The target was a 'Cold-shock' DNA-binding domain-containing protein from Pedobacter.

Target sequence: MRKGIVTHIDILLGKGFIEDENQQDISFPLNYTHHSIQTGSIVEFDIALGTDGLFATDVQSIASNEAVMTG

Starting antibody Fv, numbered sequentially along each chain: VH: QVQLVQSGAEVKKPGSSVKVSCKASGYTFTQAAYNWVRQAPGQGLEYLGIILPLLDLINYNEKFKGRVTITADKSTSTAYMELSSLRSEDTAVYYCARIEIPEPGGDESKEVWGQGTMVTVSS VL: DVVMTQSPLSLPVTLGQPASISCRSSQSLVNYYGANLLYWFQQRPGQSPRRLIYQASNRASGVPDRFSGSGSGTDFTLKISRVEAEDVGVYYCMQVLDNRQTFGQGTKLEIK

Folding the sequences together gives this model.
Amino acid sequence: MRKGIVTHIDILLGKGFIEDENQQDISFPLNYTHHSIQTGSIVEFDIALGTDGLFATDVQSIASNEAVMTG
Amino acid sequence: QVQLVQSGAEVKKPGSSVKVSCKASGYTFTQAAYNWVRQAPGQGLEYLGIILPLLDLINYNEKFKGRVTITADKSTSTAYMELSSLRSEDTAVYYCARIEIPEPGGDESKEVWGQGTMVTVSS
Amino acid sequence: DVVMTQSPLSLPVTLGQPASISCRSSQSLVNYYGANLLYWFQQRPGQSPRRLIYQASNRASGVPDRFSGSGSGTDFTLKISRVEAEDVGVYYCMQVLDNRQTFGQGTKLEIK
């Protein structure tokens, strides 16, 4: 599992974009995304290889409020 | 067979509202965004707003300052655009377009347009 | 707001000859991934628009290869290598920064 922040959601491309912990950018398809994911969400994700290169899979929110609740 | 069918033409008085429907048959409704664009007679295309029902994401053209409301009804696979406080310059053909979200790892989204809905605003 | 300016606004072309349409934006259309968020649409007489080019240079499915898009940043071009009778219509560029769409004024292509 890698971690990052959703930096942008592009409706016309059908993709979201994540900046990971290493400041590398990766996209994810919106059609498999949990409805709670939005710009600014802190996420965990895996990486898979598609026909057009690497993309993020299993994108799951680690809401910033979740860290507060556990504290 | 995939179809995107809009509601019929309407004639409206200034100051009233119109609600145009856009029904997506043969598609998974939530696997796409629904884009609304209008075209006044003899004029170019003008964006109104877009909705992605899967994530409840909506973007509006600020020119309309809250006169446009875009909604989606997942149970009927129908997107709606409502324009209030109608003026004569709102006379136009109103289009919806379905923008399919691509498969994972893919890059191209397919785009299908409805047939358009003529809205005429006159006294 | 991003202003999109097309030229020419009217383009009479002899059948079989090339055509070129320019689109200029008031600001760069490159997103933080380096993609140019510029699209080209065709509207034939009496029809709904259809997308020709996405992300400046990629042809949409079913679009003939005589159509090509190029450019980056603020300056973009749609080219038709050999105009056919079916290409008559109005061509629009459109930008999509921040999910906000702005169309150019349109270029009317007609056979002279």

All structures and binding outcomes described here were predicted by a model, not measured.

The first design carried light p.Tyr33His, in CDR-L1, where the tyrosine had rested against target Phe17. Introduced into this binder, the mutation was predicted to be neutral for binding, so the starting sequence remained the template, the best design so far. Histidine kept the contact, met target Asp25 and hydrogen-bonded to target Thr7, suggesting that a smaller polar ring could do comparable work.

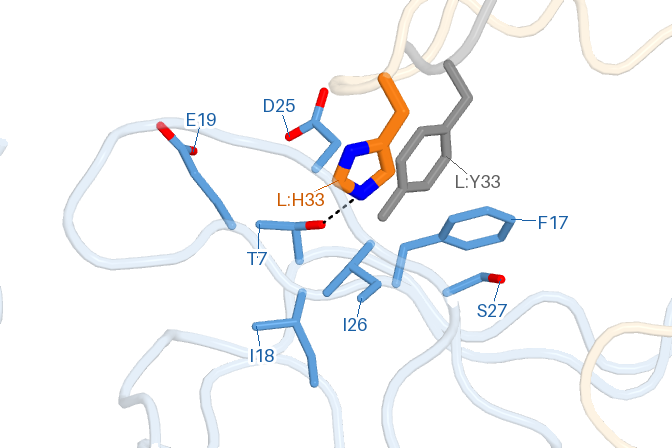
Light p.Tyr33His, with the old side chain in gray, the new one in orange, and target residues including Thr7, Phe17 and Asp25 in blue. These views use one predicted model apiece and draw its polar contacts as dashes; the discussion ignores those that don't recur across predictions.

Next door, light p.Tyr32Lys replaced a ring that lay against target Thr7, His8 and Phe17. The predicted effect on binding was favorable, and this design became the template. Lysine gave up those contacts for a salt bridge with target Asp25, so pairing the charges probably outweighed the lost packing.

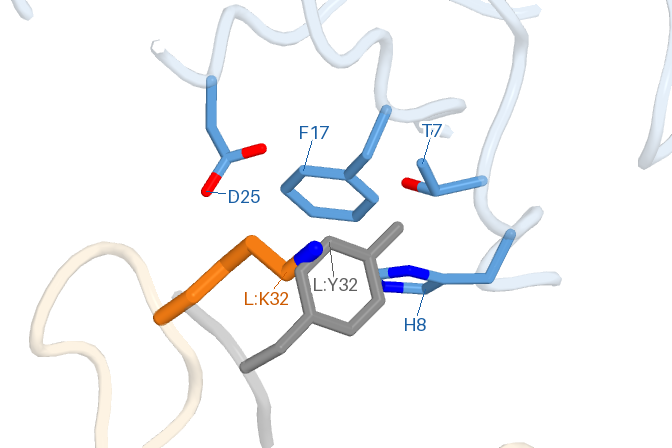
Light p.Tyr32Lys beside target Thr7, His8, Phe17 and Asp25.

In CDR-L3, light p.Asn99Ile removed an amide that hydrogen-bonded to the backbone of target Ile9 and Ile11 while also packing against the latter. This variant was expected to bind more weakly than the template and was dropped. It could not be placed reliably on the target, plausibly because a hydrocarbon side chain cannot supply those hydrogen bonds.

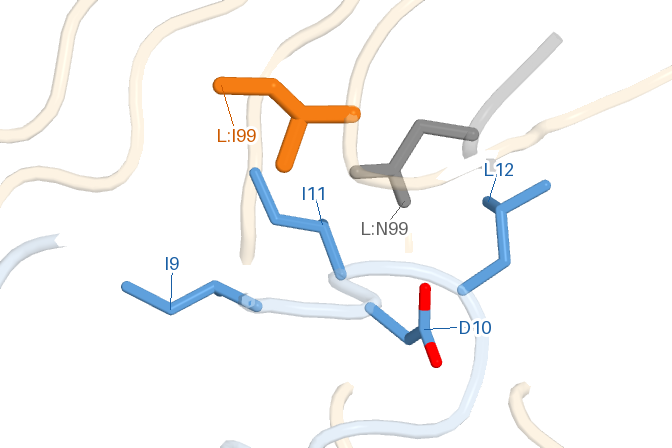
Light p.Asn99Ile with target Ile9, Asp10, Ile11 and Leu12.

Light p.Tyr33Ser shortened a side chain that by now touched target Phe17 and Asp25. In this binder, the mutation was modelled as neutral for binding, and the template stood. Serine retained only the contact with target Phe17, which suggested that a ring was dispensable here at this stage.

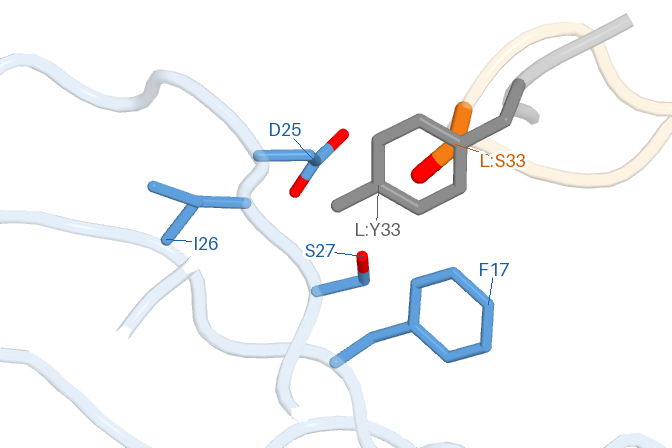
Light p.Tyr33Ser near target Phe17, Asp25, Ile26 and Ser27.

Light p.Ala35Tyr enlarged a CDR-L1 residue that had made no consistent contact with the target. The binding prediction was strongly favorable, and the mutation joined the template. The new ring lay against target Leu13, Lys15 and Phe17, probably covering nonpolar surface that alanine could not reach. Elsewhere, heavy Ser109 gained a hydrogen bond to the backbone of target Leu12, and light Tyr33 bonded to target Thr7 and met His8, although light Lys32 lost its salt bridge.

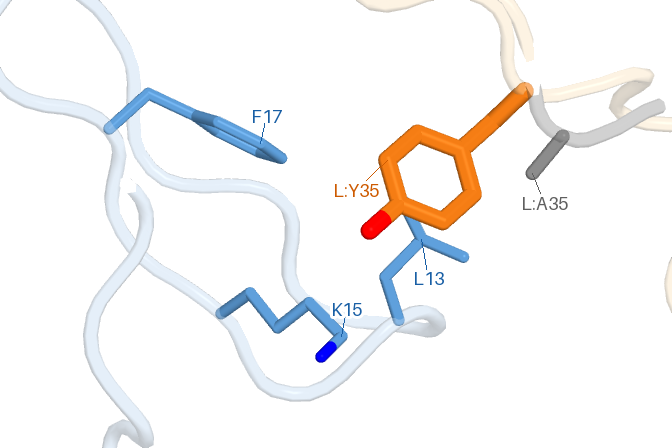
Light p.Ala35Tyr with target Leu13, Lys15 and Phe17.

The next design paired heavy p.Gln31Leu, in CDR-H1, with light p.Asn31Leu, in CDR-L1. The glutamine had leaned on target Asn31, while the light-chain asparagine had only grazed target Asp10 and Leu13. The variant was expected to bind far more weakly than the template and was set aside. Heavy Leu31 added a backbone hydrogen bond to target Asn31, and light Leu31 reached target His8, but heavy Leu55 and Leu57 both left target Ile9. That disturbed hydrophobic packing may have outweighed the gains, though neither mutation could be blamed alone.

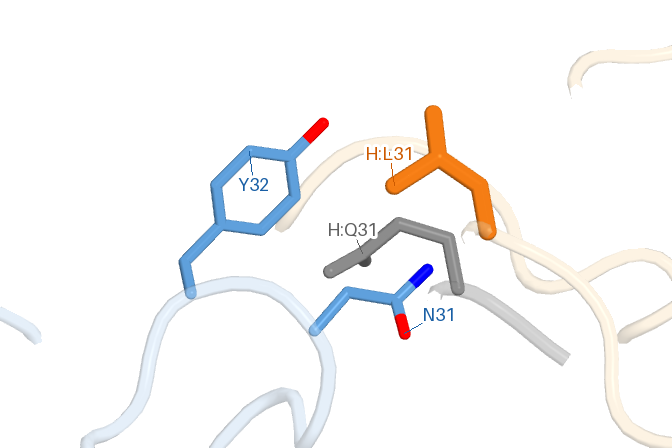
Heavy p.Gln31Leu beside target Asn31 and Tyr32.

Light p.Tyr33Pro replaced a tyrosine that now hydrogen-bonded to target Thr7 and touched His8, Phe17 and Asp25. Introduced into the template, it was a predicted setback for binding and was not kept. Proline reached only target Phe17, and heavy Ser109 lost its bond to target Leu12. The tyrosine may have mattered more since acquiring extra contacts, and proline may also have constrained the loop.

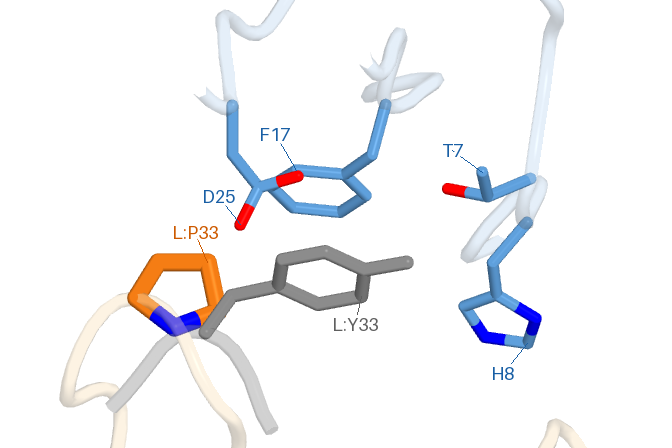
Light p.Tyr33Pro with target Thr7, His8, Phe17 and Asp25.

Heavy p.Pro102Ile, in CDR-H3, came together with light p.Leu37Met, in CDR-L1. The proline had skimmed target Leu13, Gly14 and Asn31, and the leucine had sat against target Leu13. The computed effect on binding was unfavorable, so neither was retained. Isoleucine met target Gly14 and methionine held on to Leu13, but heavy Ile99 lost target Leu12 and heavy Ile101 lost target Leu30 and Asn31. Proline might have been shaping CDR-H3 for its neighbors, although this design did not separate the two mutations.

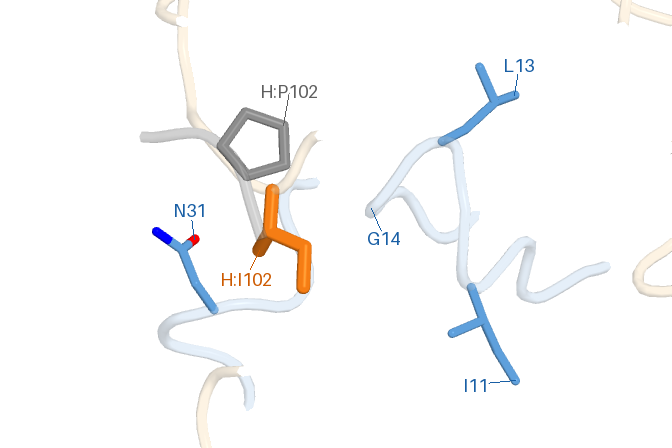
Heavy p.Pro102Ile near target Ile11, Leu13, Gly14 and Asn31.

Another pairing joined heavy p.Glu103Asp, at a CDR-H3 position in faint contact with target Asn31 and Tyr32, to light p.Asn99Tyr, at the amide bonded to the backbone of target Ile9 and Ile11. Much weaker binding than the template's was expected, and the design was discarded. No dependable bound arrangement emerged. Loss of the amide was the likelier cause, given the isoleucine result at that position, but the aspartate could have contributed.

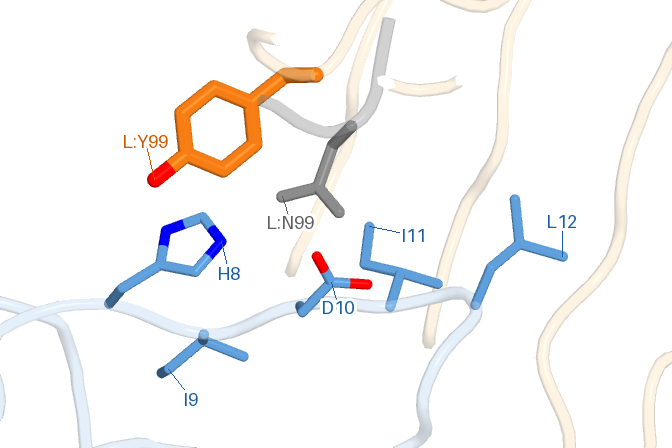
Light p.Asn99Tyr, laid onto the template's pose, with target His8 through Leu12.

Light p.Tyr33Asp put a carboxylate in place of the ring that contacted target Thr7, His8, Phe17 and Asp25. In this binder it was a modelled setback for binding, and tyrosine stayed. Aspartate touched only target Phe17, while light Tyr35 lost target Lys15 and the heavy Ser109 hydrogen bond disappeared. Besides offering less surface, the acid may have been repelled by target Asp25.

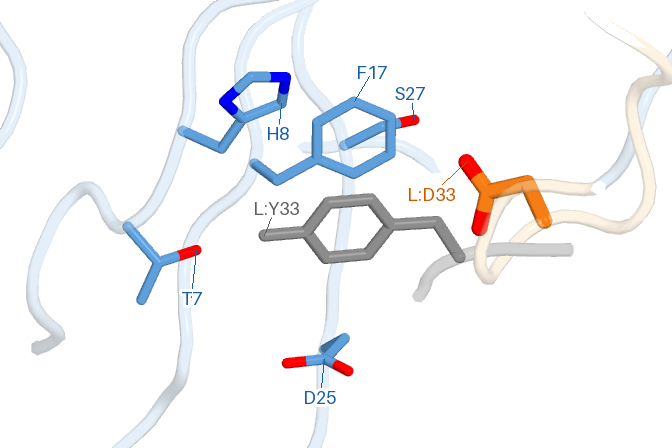
Light p.Tyr33Asp beside target Thr7, His8, Phe17 and Asp25.

Light p.Tyr35Phe took the hydroxyl off the ring lying against target Leu13, Lys15 and Phe17. The prediction showed essentially no effect on binding, and the template was unchanged. Phenylalanine made the same contacts, implying that the benefit at this position came from the ring itself.

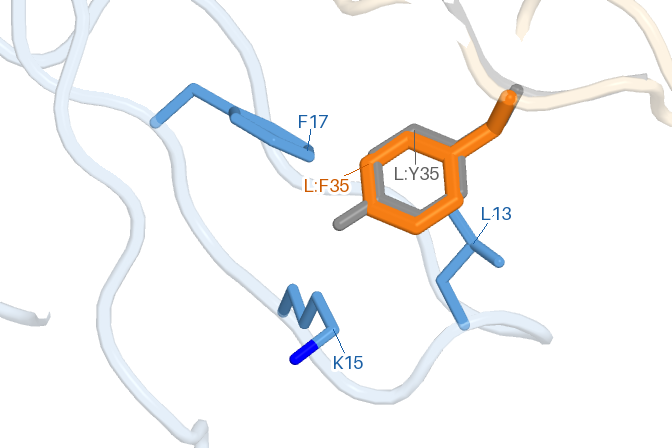
Light p.Tyr35Phe with target Leu13, Lys15 and Phe17.

In CDR-H2, heavy p.Leu52Ile moved the branch point of a side chain that only brushed target Ile11 and Leu30. The variant was expected to bind far more weakly than the template and went no further. Isoleucine settled against target Ile11, but heavy Leu55 traded target Ile9 and His35 for Leu30, and heavy Gln31 lost target Asn31. Branching nearer the backbone may have shifted the loop, a risk even when size and hydrophobicity are conserved.

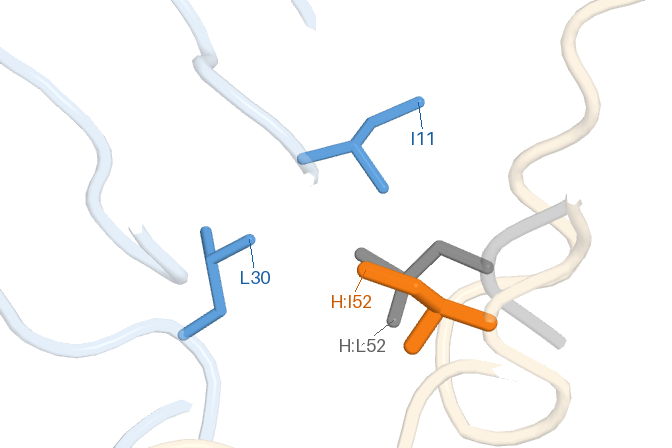
Heavy p.Leu52Ile near target Ile11 and Leu30.

Heavy p.Ile50Val and light p.Tyr39Phe trimmed, respectively, a CDR-H2 residue resting on target Ile11 and a CDR-L1 residue at the edge of target Leu12 and Leu13. Introduced together, they were a large predicted setback for binding and were left out. Valine still reached target Ile11, but phenylalanine made no lasting contact, and heavy Ile99 and Ser109 both lost target Leu12. A new salt bridge from heavy Asp107 to target Lys15 apparently could not offset the looser fit. Each mutation's share remained unknown.

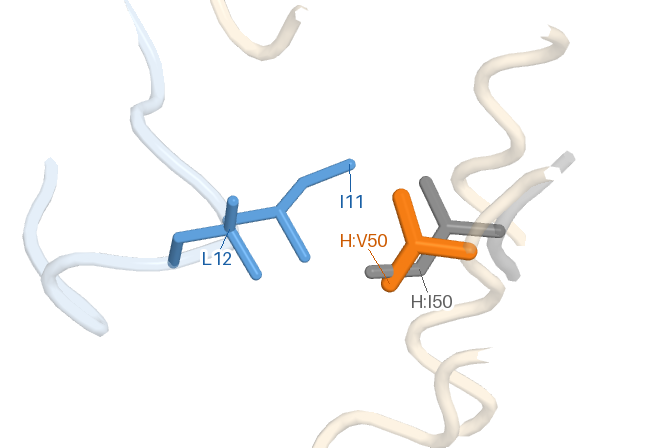
Heavy p.Ile50Val beside target Ile11 and Leu12.

Heavy p.Gly106Asn, in CDR-H3, was combined with light p.Val96Gly, in CDR-L3. The glycine had scarcely met target Lys15, whereas the valine had packed against target Leu12. The computed effect on binding was favorable, and both mutations entered the template. Asparagine found no stable partner on the target, the new glycine only grazed target Leu12, and heavy Ile99 lost that same residue. These contacts did not explain the improvement, and neither mutation could be credited alone.

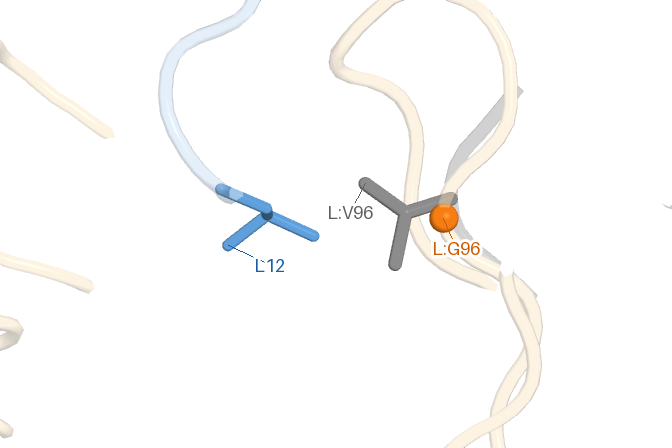
Light p.Val96Gly with target Leu12.

Light p.Tyr33Asn and light p.Gln101Arg changed the ring contacting target Thr7, His8, Phe17 and Asp25 and a CDR-L3 glutamine just within reach of target Leu12. This variant was expected to bind more weakly than the template and was not adopted. Asparagine hydrogen-bonded to target His8 and kept Phe17 but lost Thr7 and Asp25, while arginine pressed against target Leu12. Reduced packing, a charge beside a nonpolar residue, or both could have been responsible.

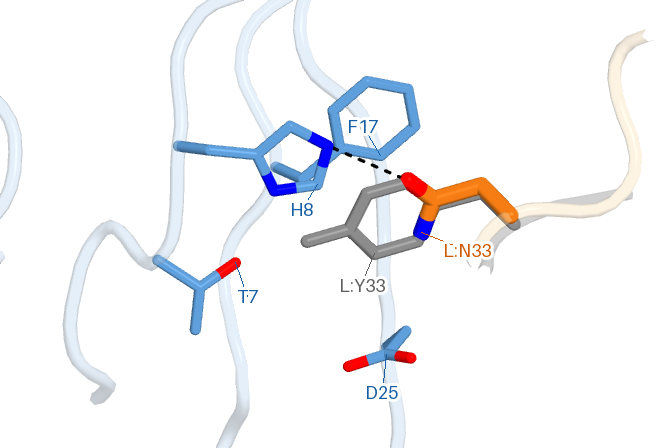
Light p.Tyr33Asn near target Thr7, His8, Phe17 and Asp25.

Light p.Tyr33His was then tried on the current template, where the tyrosine bonded to target Thr7 and touched His8, Phe17 and Asp25. Here too it was a neutral change for predicted binding, and tyrosine was retained. Histidine lay against target Phe17 and hydrogen-bonded to Asp25, which probably compensated for the contacts it gave up.

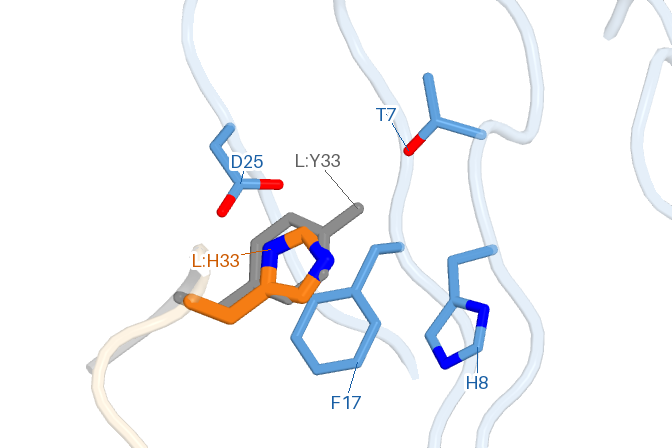
Light p.Tyr33His with target Thr7, His8, Phe17 and Asp25.

Heavy p.Glu103Gly removed a CDR-H3 side chain in marginal contact with target Asn31 and Tyr32. No appreciable effect on binding was predicted, and the template stayed as it was. Glycine still brushed target Asn31, and the glutamate had presumably contributed little.

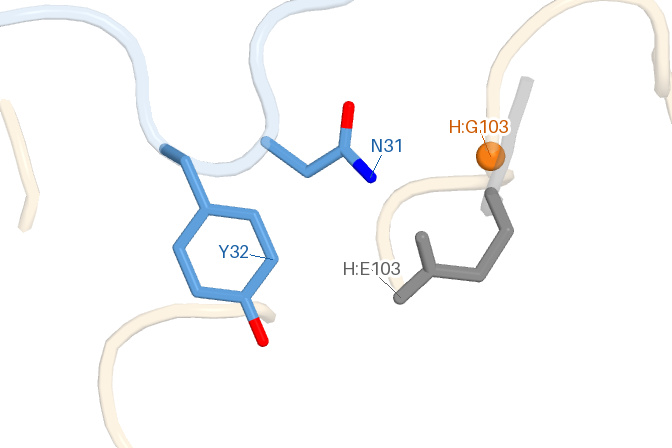
Heavy p.Glu103Gly beside target Asn31 and Tyr32.

The best design overall carried heavy p.Gly106Asn with light p.Tyr32Lys, p.Ala35Tyr and p.Val96Gly. It ranked far above the start for predicted binding, and its interface was modelled with confidence.

Its sequence: VH: QVQLVQSGAEVKKPGSSVKVSCKASGYTFTQAAYNWVRQAPGQGLEYLGIILPLLDLINYNEKFKGRVTITADKSTSTAYMELSSLRSEDTAVYYCARIEIPEPGNDESKEVWGQGTMVTVSS VL: DVVMTQSPLSLPVTLGQPASISCRSSQSLVNKYGYNLLYWFQQRPGQSPRRLIYQASNRASGVPDRFSGSGSGTDFTLKISRVEAEDVGVYYCMQGLDNRQTFGQGTKLEIK

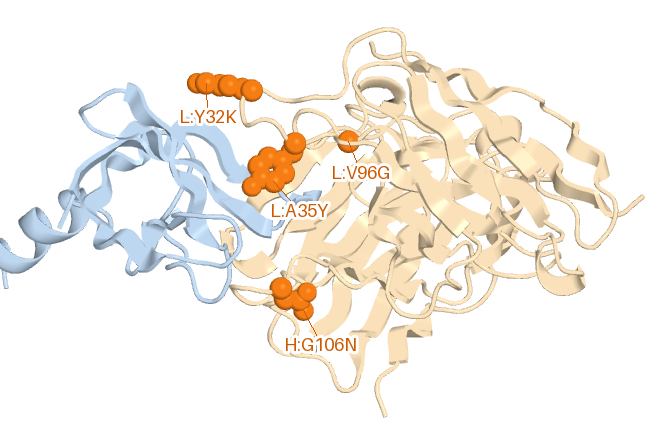
The whole final complex, with the target in pale blue, the binder in pale orange, and side chains that differ from the start as orange spheres.

Taken together, the predictions favored a binder that surrounded the target's hydrophobic Ile9, Ile11, Leu12 and Leu13 with largely nonpolar side chains and hydrogen-bonded to the backbone there. In the best design, heavy Ile50, Leu52, Leu55 and Leu57 covered the two isoleucines, while light Leu37, Tyr39 and Gln55 covered the two leucines. Light Asn99 and heavy Ser109 supplied the hydrogen bonds. Alongside, heavy Ile101 met target Leu30 and Asn31, and heavy Pro104 met target Pro29 and Phe55.

The clearest preference was for an aromatic ring at light 35, either tyrosine or phenylalanine, against target Leu13, Lys15 and Phe17. Light 33 suited tyrosine or histidine, and tolerated serine in an early template. Lysine was favored over tyrosine at light 32, although its salt bridge did not persist. Heavy Asn106 and light Gly96 were supported only as a pair, and heavy 103 needed no side chain.

The predictions argued against replacing light Asn99 with a bulky hydrophobic residue, putting proline or aspartate at light 33, or exchanging heavy Leu52 for isoleucine. They also disfavored trimming heavy Ile50 and light Tyr39 together, or placing leucine at position 31 of both chains. Above all, they favored preserving the fit around target Ile9 to Leu13, since several designs that added a contact while disturbing this region ranked lower.